Mutations in an antibody Fv against a BMC domain-containing protein

Target, a BMC domain-containing protein from Paenibacillus: MSSKQEALGMIETWGIPALIAAADAATKAADVRVMTYEMVDAGIVTLYLVGDVSSVQAAVDAGRSAAERVGKLLHTHVIARPDSQLRARLLGDSD

Starting Fv, numbered sequentially along each chain: VH: QITLKESGPTLVKPTQTLTLTCTVSGFSLTSYVVHWIRQPPGKALEWLGVIYPGDYKRYNAAFMSRLTITKDNSKNQVVLTMNNMDPVDTATYYCARSEFLTPIFEYWGQGTLVTVSS VL: DIQMTQSPSSLSASVGDRVTITCKASQDIRHRLAWYQQKPGKAPKLLIYDASSRFTGVPDRFSGSGYGTDFTFTISSLQPEDIATYFCQQYWDTPRTFGQGTKLEIK

Predicted starting complex, target first:
Amino acid sequence: MSSKQEALGMIETWGIPALIAAADAATKAADVRVMTYEMVDAGIVTLYLVGDVSSVQAAVDAGRSAAERVGKLLHTHVIARPDSQLRARLLGDSD
Amino acid sequence: QITLKESGPTLVKPTQTLTLTCTVSGFSLTSYVVHWIRQPPGKALEWLGVIYPGDYKRYNAAFMSRLTITKDNSKNQVVLTMNNMDPVDTATYYCARSEFLTPIFEYWGQGTLVTVSS
Amino acid sequence: DIQMTQSPSSLSASVGDRVTITCKASQDIRHRLAWYQQKPGKAPKLLIYDASSRFTGVPDRFSGSGYGTDFTFTISSLQPEDIATYFCQQYWDTPRTFGQGTKLEIK
Repeated sequence: MSSKQEALGMIETWGIPALIAAADAATKAADVRVMTYEMVDAGIVTLYLVGDVSSVQAAVDAGRSAAERVGKLLHTHVIARPDSQLRARLLGDSD
Repeated sequence: QITLKESGPTLVKPTQTLTLTCTVSGFSLTSYVVHWIRQPPGKALEWLGVIYPGDYKRYNAAFMSRLTITKDNSKNQVVLTMNNMDPVDTATYYCARSEFLTPIFEYWGQGTLVTVSS
Repeated sequence: DIQMTQSPSSLSASVGDRVTITCKASQDIRHRLAWYQQKPGKAPKLLIYDASSRFTGVPDRFSGSGYGTDFTFTISSLQPEDIATYFCQQYWDTPRTFGQGTKLEIK
């Protein structure tokens, strides 16, 4: 797939309720998509969002605030120009 | 192959409790979620609720006082319990899969008609 | 709760016709709308998500458009196997709500 370079946003929470709140707020705050999520045993979950960099930053900020109100936020990060191997690994995409 | 199948009684008397089981195959309940949705005869579909990993549950407020959804990941089962059934609860009950954070219903069970009458 | 109102409630058309069904949300849901096909006695099948994206395996004669409150579902050239009820679903907010459906028949 021909792709325009999308930024990658990450929101990591302790527990599902905080992650759901983060995803809802993030996707309502800006034009981003949920790319995927990862869950490890013990309830740590990471949400991955994609879109243009300004949208991803706004979405992550909103998602952080929502996660903190509902439960425990662990980590957030934005990568403006993620490496193609990182995106492929998270999605299983072939590039 | 992804499949979902509802099982349980097809006839229930008013005031009784309905229990339906959704048995899934082809995916893990730790990666996808199963919703319960019903369709009264000739009427619109009604979303009932969902259970997520970590026992997080979300119910339609119209039903939440008498609705419980549970699951057993090792048995690939999601269970709907609805108390105090009434003839207006007569409907086809479906279970349906969605992705974790996007509640669009990609795959559905065949549905089971539950009739509530004396 | 977000109300989803479909129009028309029923429709009769000929093979090869262009068919258009509309769905109106009681509040802004942006593009968080899906369309389903349901044949008698069968479970619904997902056709369109995000207002305009076709689900895997869905023929290209099925399309959707819209944003905000007003949405359109189109069958570009009706086929005999398209006899079904079609309905929309919003996923902006809880509870997820559905349109009442449009029954499509072939003349």

All structures and binding effects described here, however plausible, were computed rather than measured.

With heavy Tyr56 to Pro, light Arg32 to Gln and light Asp93 to Ile, predicted binding fell far below that of the starting Fv, which served as the template. Heavy Tyr56 had covered target Ile16, Pro17 and Ile20, light Arg32 had hydrogen-bonded to target Thr27, and light Asp93 had grazed target Lys28. The mutant could not be placed reliably, perhaps because it lost both aromatic packing and a polar anchor.

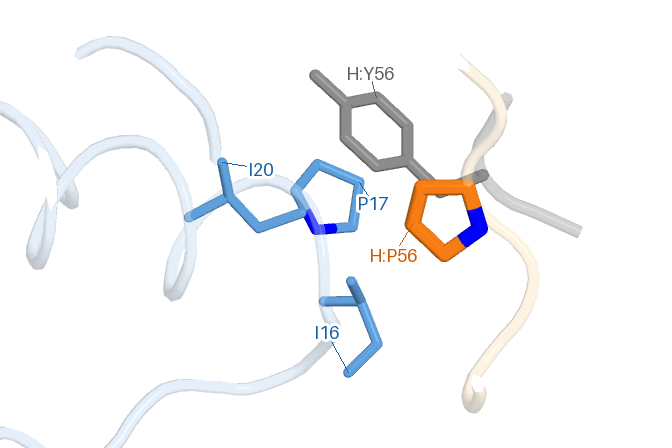
Heavy Tyr56 to Pro, overlaid on the template pose, with the old side chain gray, the new one orange and target Ile16, Pro17 and Ile20 blue. The close-ups each come from a single predicted structure, whose polar contacts are dashed; some don't hold up in repeat predictions, and the text doesn't count them.

Versus the template, the mutant with heavy Glu106 to Lys and light His31 to Phe was predicted to bind about equally well, and it was not kept. Neither residue at heavy 106 made a lasting contact. Light Phe31 rested against target Asp31, where histidine had found no steady partner, but the pair brought no evident gain.

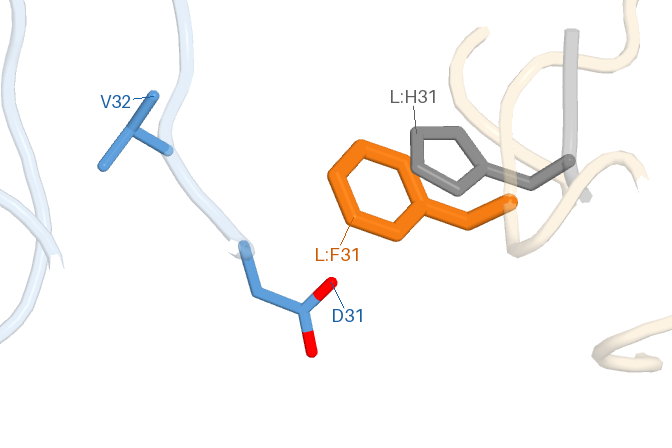
Light His31 to Phe beside target Asp31 and Val32.

Under heavy Tyr52 to Pro, heavy Tyr56 to Thr and light Arg30 to Ser, the modelled interaction was strongly disfavored relative to the template. Both tyrosines had lain against target Ile20, while light Arg30 had hydrogen-bonded to the backbone of target Lys28. No dependable binding mode emerged. The smaller side chains probably could not span these distances, and proline may have distorted CDR-H2.

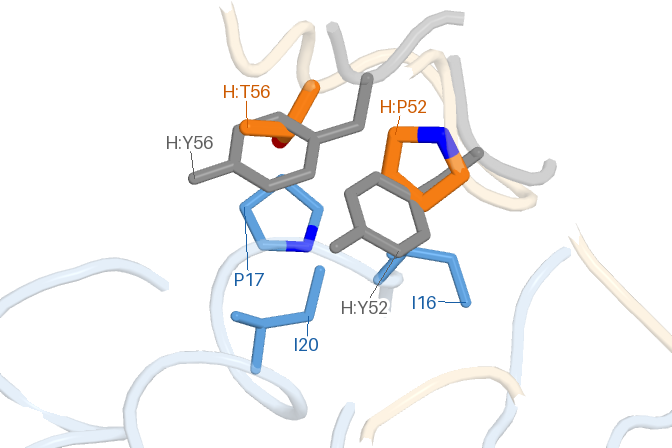
Heavy Tyr52 to Pro and Tyr56 to Thr, overlaid on the template pose near target Ile16, Pro17 and Ile20.

Benchmarked against the template, heavy Phe100 to Tyr with light Arg32 to Met ranked far lower for predicted binding. Heavy Phe100 had sat among target Ile16, Leu19 and Tyr37, a largely nonpolar setting where a hydroxyl might be costly to bury. Methionine could not donate the arginine's hydrogen bond to target Thr27. With the new geometry uncertain, either explanation remained possible.

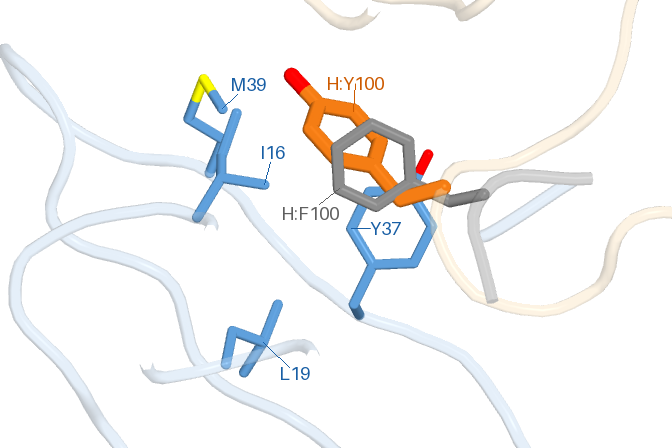
Heavy Phe100 to Tyr among target Ile16, Leu19, Tyr37 and Met39.

In models of the complex, the mutant with light Arg30 to Ile and light Trp92 to Arg bound far less favorably than the template. Both original residues had pressed against target Lys28. The mutant had no well-defined placement, but isoleucine lacks a side-chain donor, and an arginine at light 92 might have repelled the lysine.

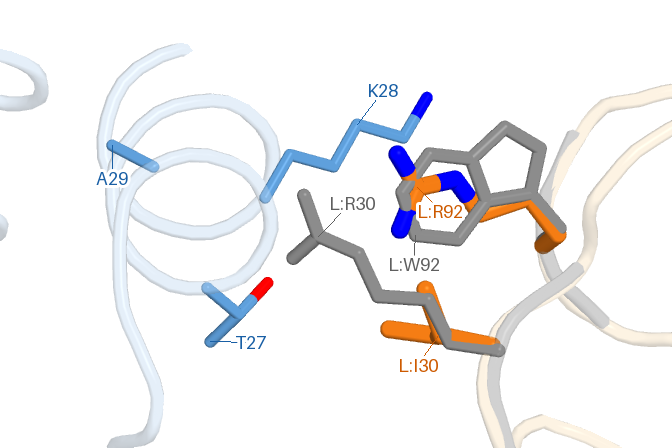
Light Arg30 to Ile and Trp92 to Arg, overlaid on the template pose near target Thr27, Lys28 and Ala29.

With heavy Phe100 to Leu and heavy Leu101 to Ser, the binder was predicted to rank far below the template. These CDR-H3 residues had shared a hydrophobic patch, the phenylalanine meeting target Ile16, Leu19 and Tyr37 and the leucine meeting target Ala23, Val34 and Leu47. Shrinking both probably left it poorly filled, although the new contacts were unresolved.

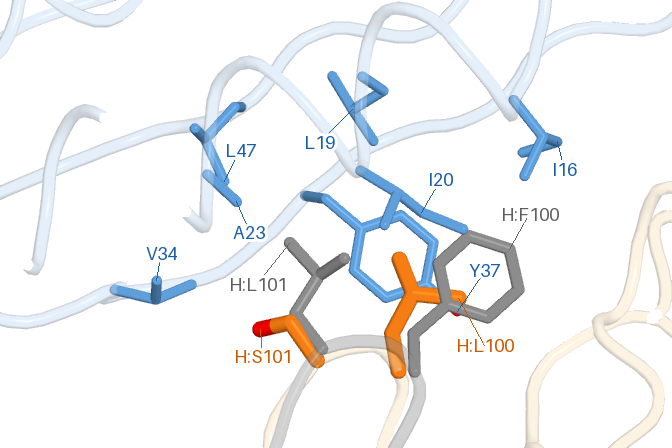
Heavy Phe100 to Leu and Leu101 to Ser, overlaid on the template pose near target Leu19, Ala23, Val34, Tyr37 and Leu47.

Versus the template, the combination of heavy Phe100 to Met, light Arg30 to Glu and light Trp92 to Ala was expected to be a much weaker binder. It removed one aromatic side chain from the hydrophobic patch and another from beside target Lys28, and glutamate could not donate a hydrogen bond to that lysine's backbone. Any of these might explain why no convincing complex formed.

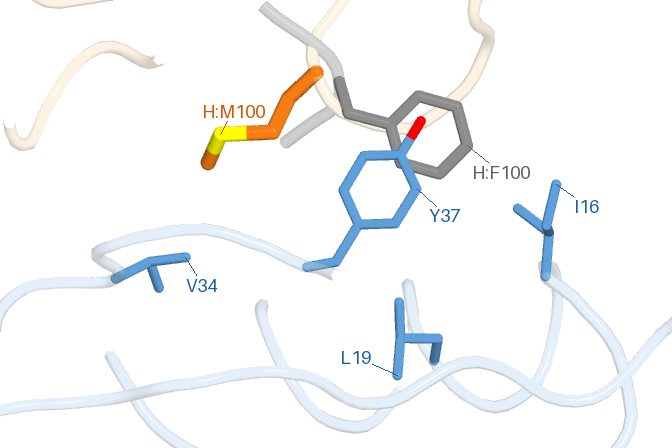
Heavy Phe100 to Met among target Ile16, Leu19, Val34 and Tyr37.

Under light Arg30 to Tyr and light Trp92 to Tyr, the computed interaction was disfavored relative to the template. Both positions had contacted target Lys28. Tyrosines offered broad faces for packing, which may have limited the loss, but the mutant's orientation was too doubtful to tell.

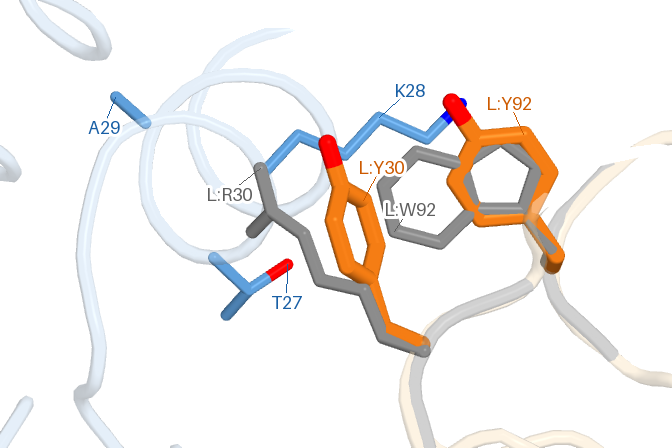
Light Arg30 to Tyr and Trp92 to Tyr, overlaid on the template pose near target Thr27, Lys28 and Ala29.

Benchmarked against the template, still the starting Fv, heavy Tyr52 to Trp with heavy Tyr56 to Met and light Asp93 to Glu ranked far lower for predicted binding. The tyrosines had fitted around target Ile20, and the aspartate had only brushed target Lys28. Hydrophobic character and charge were preserved, yet no reliable arrangement appeared, suggesting that shape also mattered.

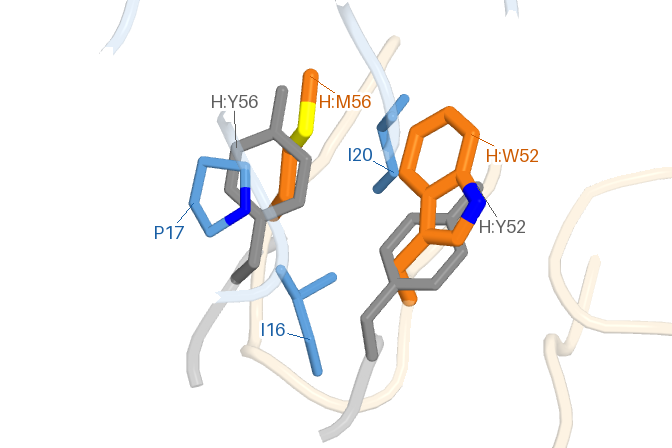
Heavy Tyr52 to Trp and Tyr56 to Met beside target Ile16, Pro17 and Ile20.

In models of the complex, the mutant with light His31 to Phe and light Trp92 to Tyr bound far more favorably than the template, and it became the new template. Light Phe31 lay against target Asp31 and Arg33, and light Tyr92 kept the packing on target Lys28, though not the backbone hydrogen bond. The unchanged light Arg30 gained a hydrogen bond to the backbone of target Ala29, contact with target Ala30 and a salt bridge to target Asp31. Each mutation had appeared earlier with another partner and without benefit, so the two may have worked together to seat the light chain while its Arg30 was retained.

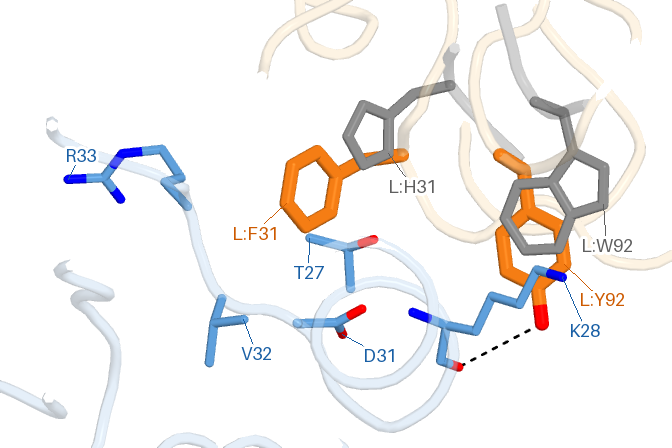
Light His31 to Phe and Trp92 to Tyr beside target Thr27, Lys28, Asp31, Val32 and Arg33.

With light Arg30 to Glu, light Phe31 to Tyr and light Asp50 to Gln, predicted binding dropped far below the new template. Light Phe31 had leaned on target Asp31 and Arg33, and light Asp50 had just reached the latter. The new contacts were uncertain, but the charge reversal plausibly turned the arginine's salt bridge with target Asp31 into repulsion.

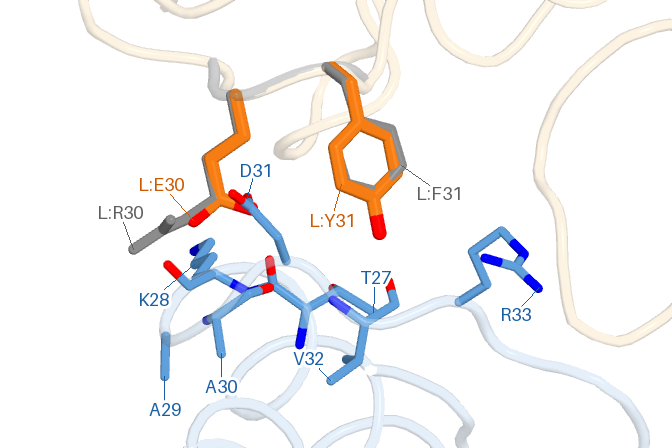
Light Arg30 to Glu and Phe31 to Tyr, overlaid on the template pose along target Thr27 through Arg33.

Versus the template, light Arg32 to Ile with light Asp93 to His gave a much weaker predicted binder. In this template, light Arg32 hydrogen-bonded to the backbone of target Thr27, Ala30 and Val32, and light Asp93 formed a salt bridge with target Lys28. Neither replacement offered the same chemistry, which probably explained the lack of a settled binding mode.

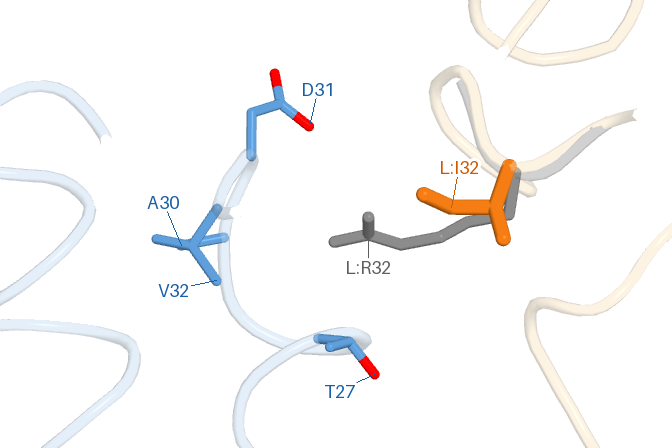
Light Arg32 to Ile, overlaid on the template pose near target Thr27, Ala30, Asp31 and Val32.

Under heavy Gly54 to Arg, heavy Leu101 to Gln and light Tyr92 to Phe, the modelled interaction was strongly disfavored relative to the template. Heavy Gly54 had skimmed target Ile16, heavy Leu101 had nestled among target Leu19, Ile20, Ala23, Val34 and Leu47, and light Tyr92 had touched target Lys28. Burying an amide or crowding in an arginine may have been costly, but the structure was too uncertain to assign blame.

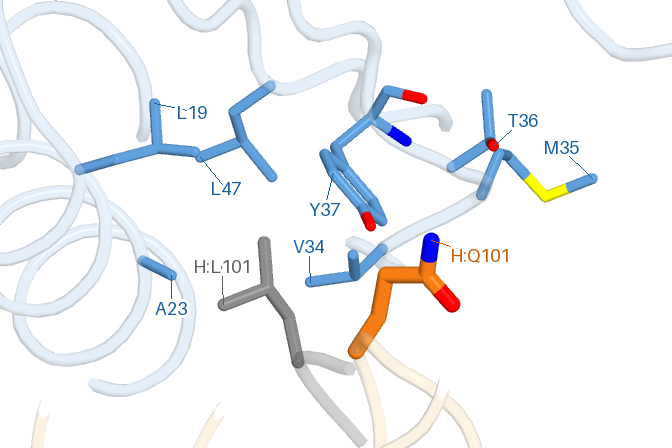
Heavy Leu101 to Gln, overlaid on the template pose near target Leu19, Ala23, Val34, Tyr37 and Leu47.

Benchmarked against the template, the mutant with heavy Arg58 to Ile, heavy Leu101 to Tyr and heavy Glu106 to Lys ranked higher for predicted binding, and all three mutations joined the template. Heavy Ile58 gave up a salt bridge to target Asp24 and most of the contact with target Ile20. Heavy Tyr101 lay along target Ile20, Ala23 and Asp24 and hydrogen-bonded to that aspartate. It left target Leu19, Val34 and Leu47, but heavy Phe100 gained target Ile20 and Leu47, and heavy Thr102 hydrogen-bonded to the backbone of target Val34. Heavy Lys106 made no steady contact. The repacking apparently outweighed the losses, though no mutation was tested alone.

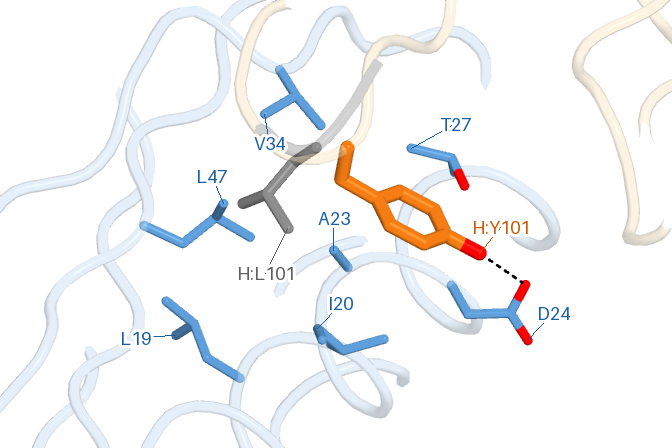
Heavy Leu101 to Tyr among target Leu19, Ile20, Ala23, Asp24, Val34 and Leu47.

In models of the complex, the mutant with heavy Ser31 to Asn, light Arg30 to Asn and light Arg32 to Tyr bound far less favorably than the updated template. Heavy Ser31 had bonded to target Tyr37 through its own backbone, as asparagine also could in principle. The loss of both arginines, which had gripped the target between Thr27 and Val32, seemed the likelier reason that no trustworthy placement emerged.

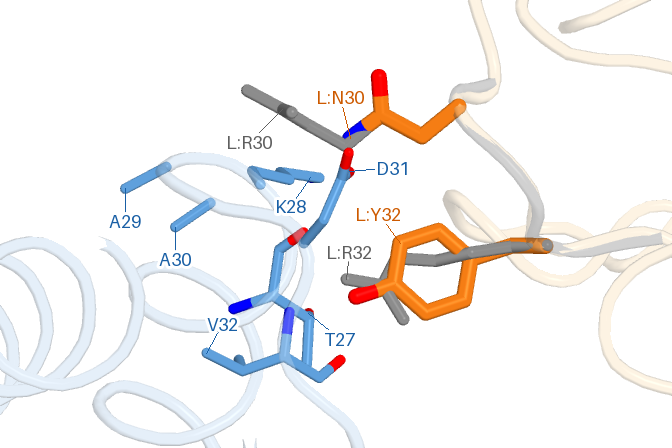
Light Arg30 to Asn and Arg32 to Tyr, overlaid on the template pose along target Thr27 through Val32.

With heavy Glu99 to Asn, heavy Tyr101 to Phe and light Arg30 to Asn, the binder was predicted to rank far below the template. Heavy 99, previously without a steady partner, grazed target Asp95. Heavy Phe101 lost the hydrogen bond to target Asp24 and occupied the hydrophobic patch, while heavy Phe100 lost target Leu19, Ile20 and Leu47, as if the rings competed. Light Asn30 only brushed target Thr27 and Asp31, losing the arginine's hydrogen bonds and salt bridge. Both chains probably contributed to the decline.

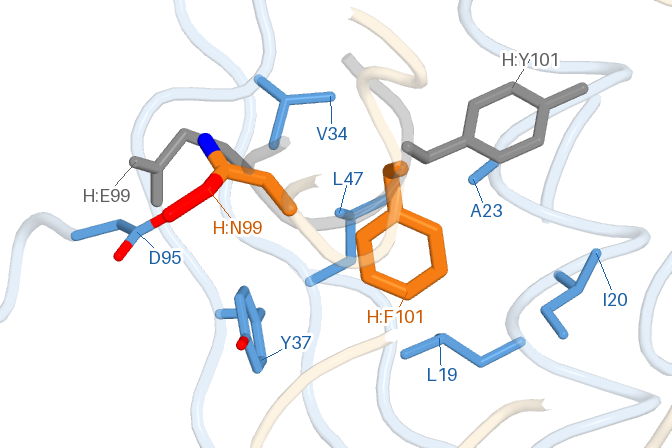
Heavy Tyr101 to Phe and Glu99 to Asn with target Leu19, Ile20, Ala23, Val34, Tyr37, Leu47 and Asp95.

The best design carried heavy Ile58, Tyr101 and Lys106 with light Phe31 and Tyr92. It was predicted to bind far better than the starting Fv, through a confidently modelled interface.

Final Fv: VH: QITLKESGPTLVKPTQTLTLTCTVSGFSLTSYVVHWIRQPPGKALEWLGVIYPGDYKIYNAAFMSRLTITKDNSKNQVVLTMNNMDPVDTATYYCARSEFYTPIFKYWGQGTLVTVSS VL: DIQMTQSPSSLSASVGDRVTITCKASQDIRFRLAWYQQKPGKAPKLLIYDASSRFTGVPDRFSGSGYGTDFTFTISSLQPEDIATYFCQQYYDTPRTFGQGTKLEIK

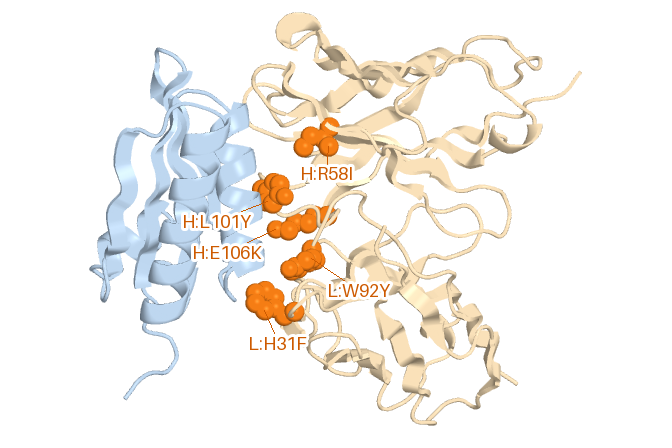
The whole final complex, with the target pale blue, the binder pale orange and side chains that differ from the start as orange spheres.

On the heavy chain, the predictions favored aromatic cover for the target's hydrophobic surface. Heavy Tyr52 and Tyr56 lay over target Ile16 and Ile20, heavy Phe100 met target Leu19, Ile20, Tyr37 and Leu47, and heavy Tyr101 combined a ring with a hydrogen bond to target Asp24. Heavy Ser31 and Thr102 added hydrogen bonds to target Tyr37 and Val34.

On the light chain, they favored long, positively charged donors at Arg30 and Arg32 for the target's helix end and adjoining loop. Light Phe31 and framework Tyr67 supplied rings at target Asp31, while light Tyr92 and Asp93 offered target Lys28 a ring and a negative charge. Every mutant that replaced either light-chain arginine, or heavy Tyr52, Tyr56 or Phe100, fared worse, as did those with serine or glutamine at heavy 101. Those mutations always came with others, so their individual costs remained unknown, but the predictions favored avoiding them.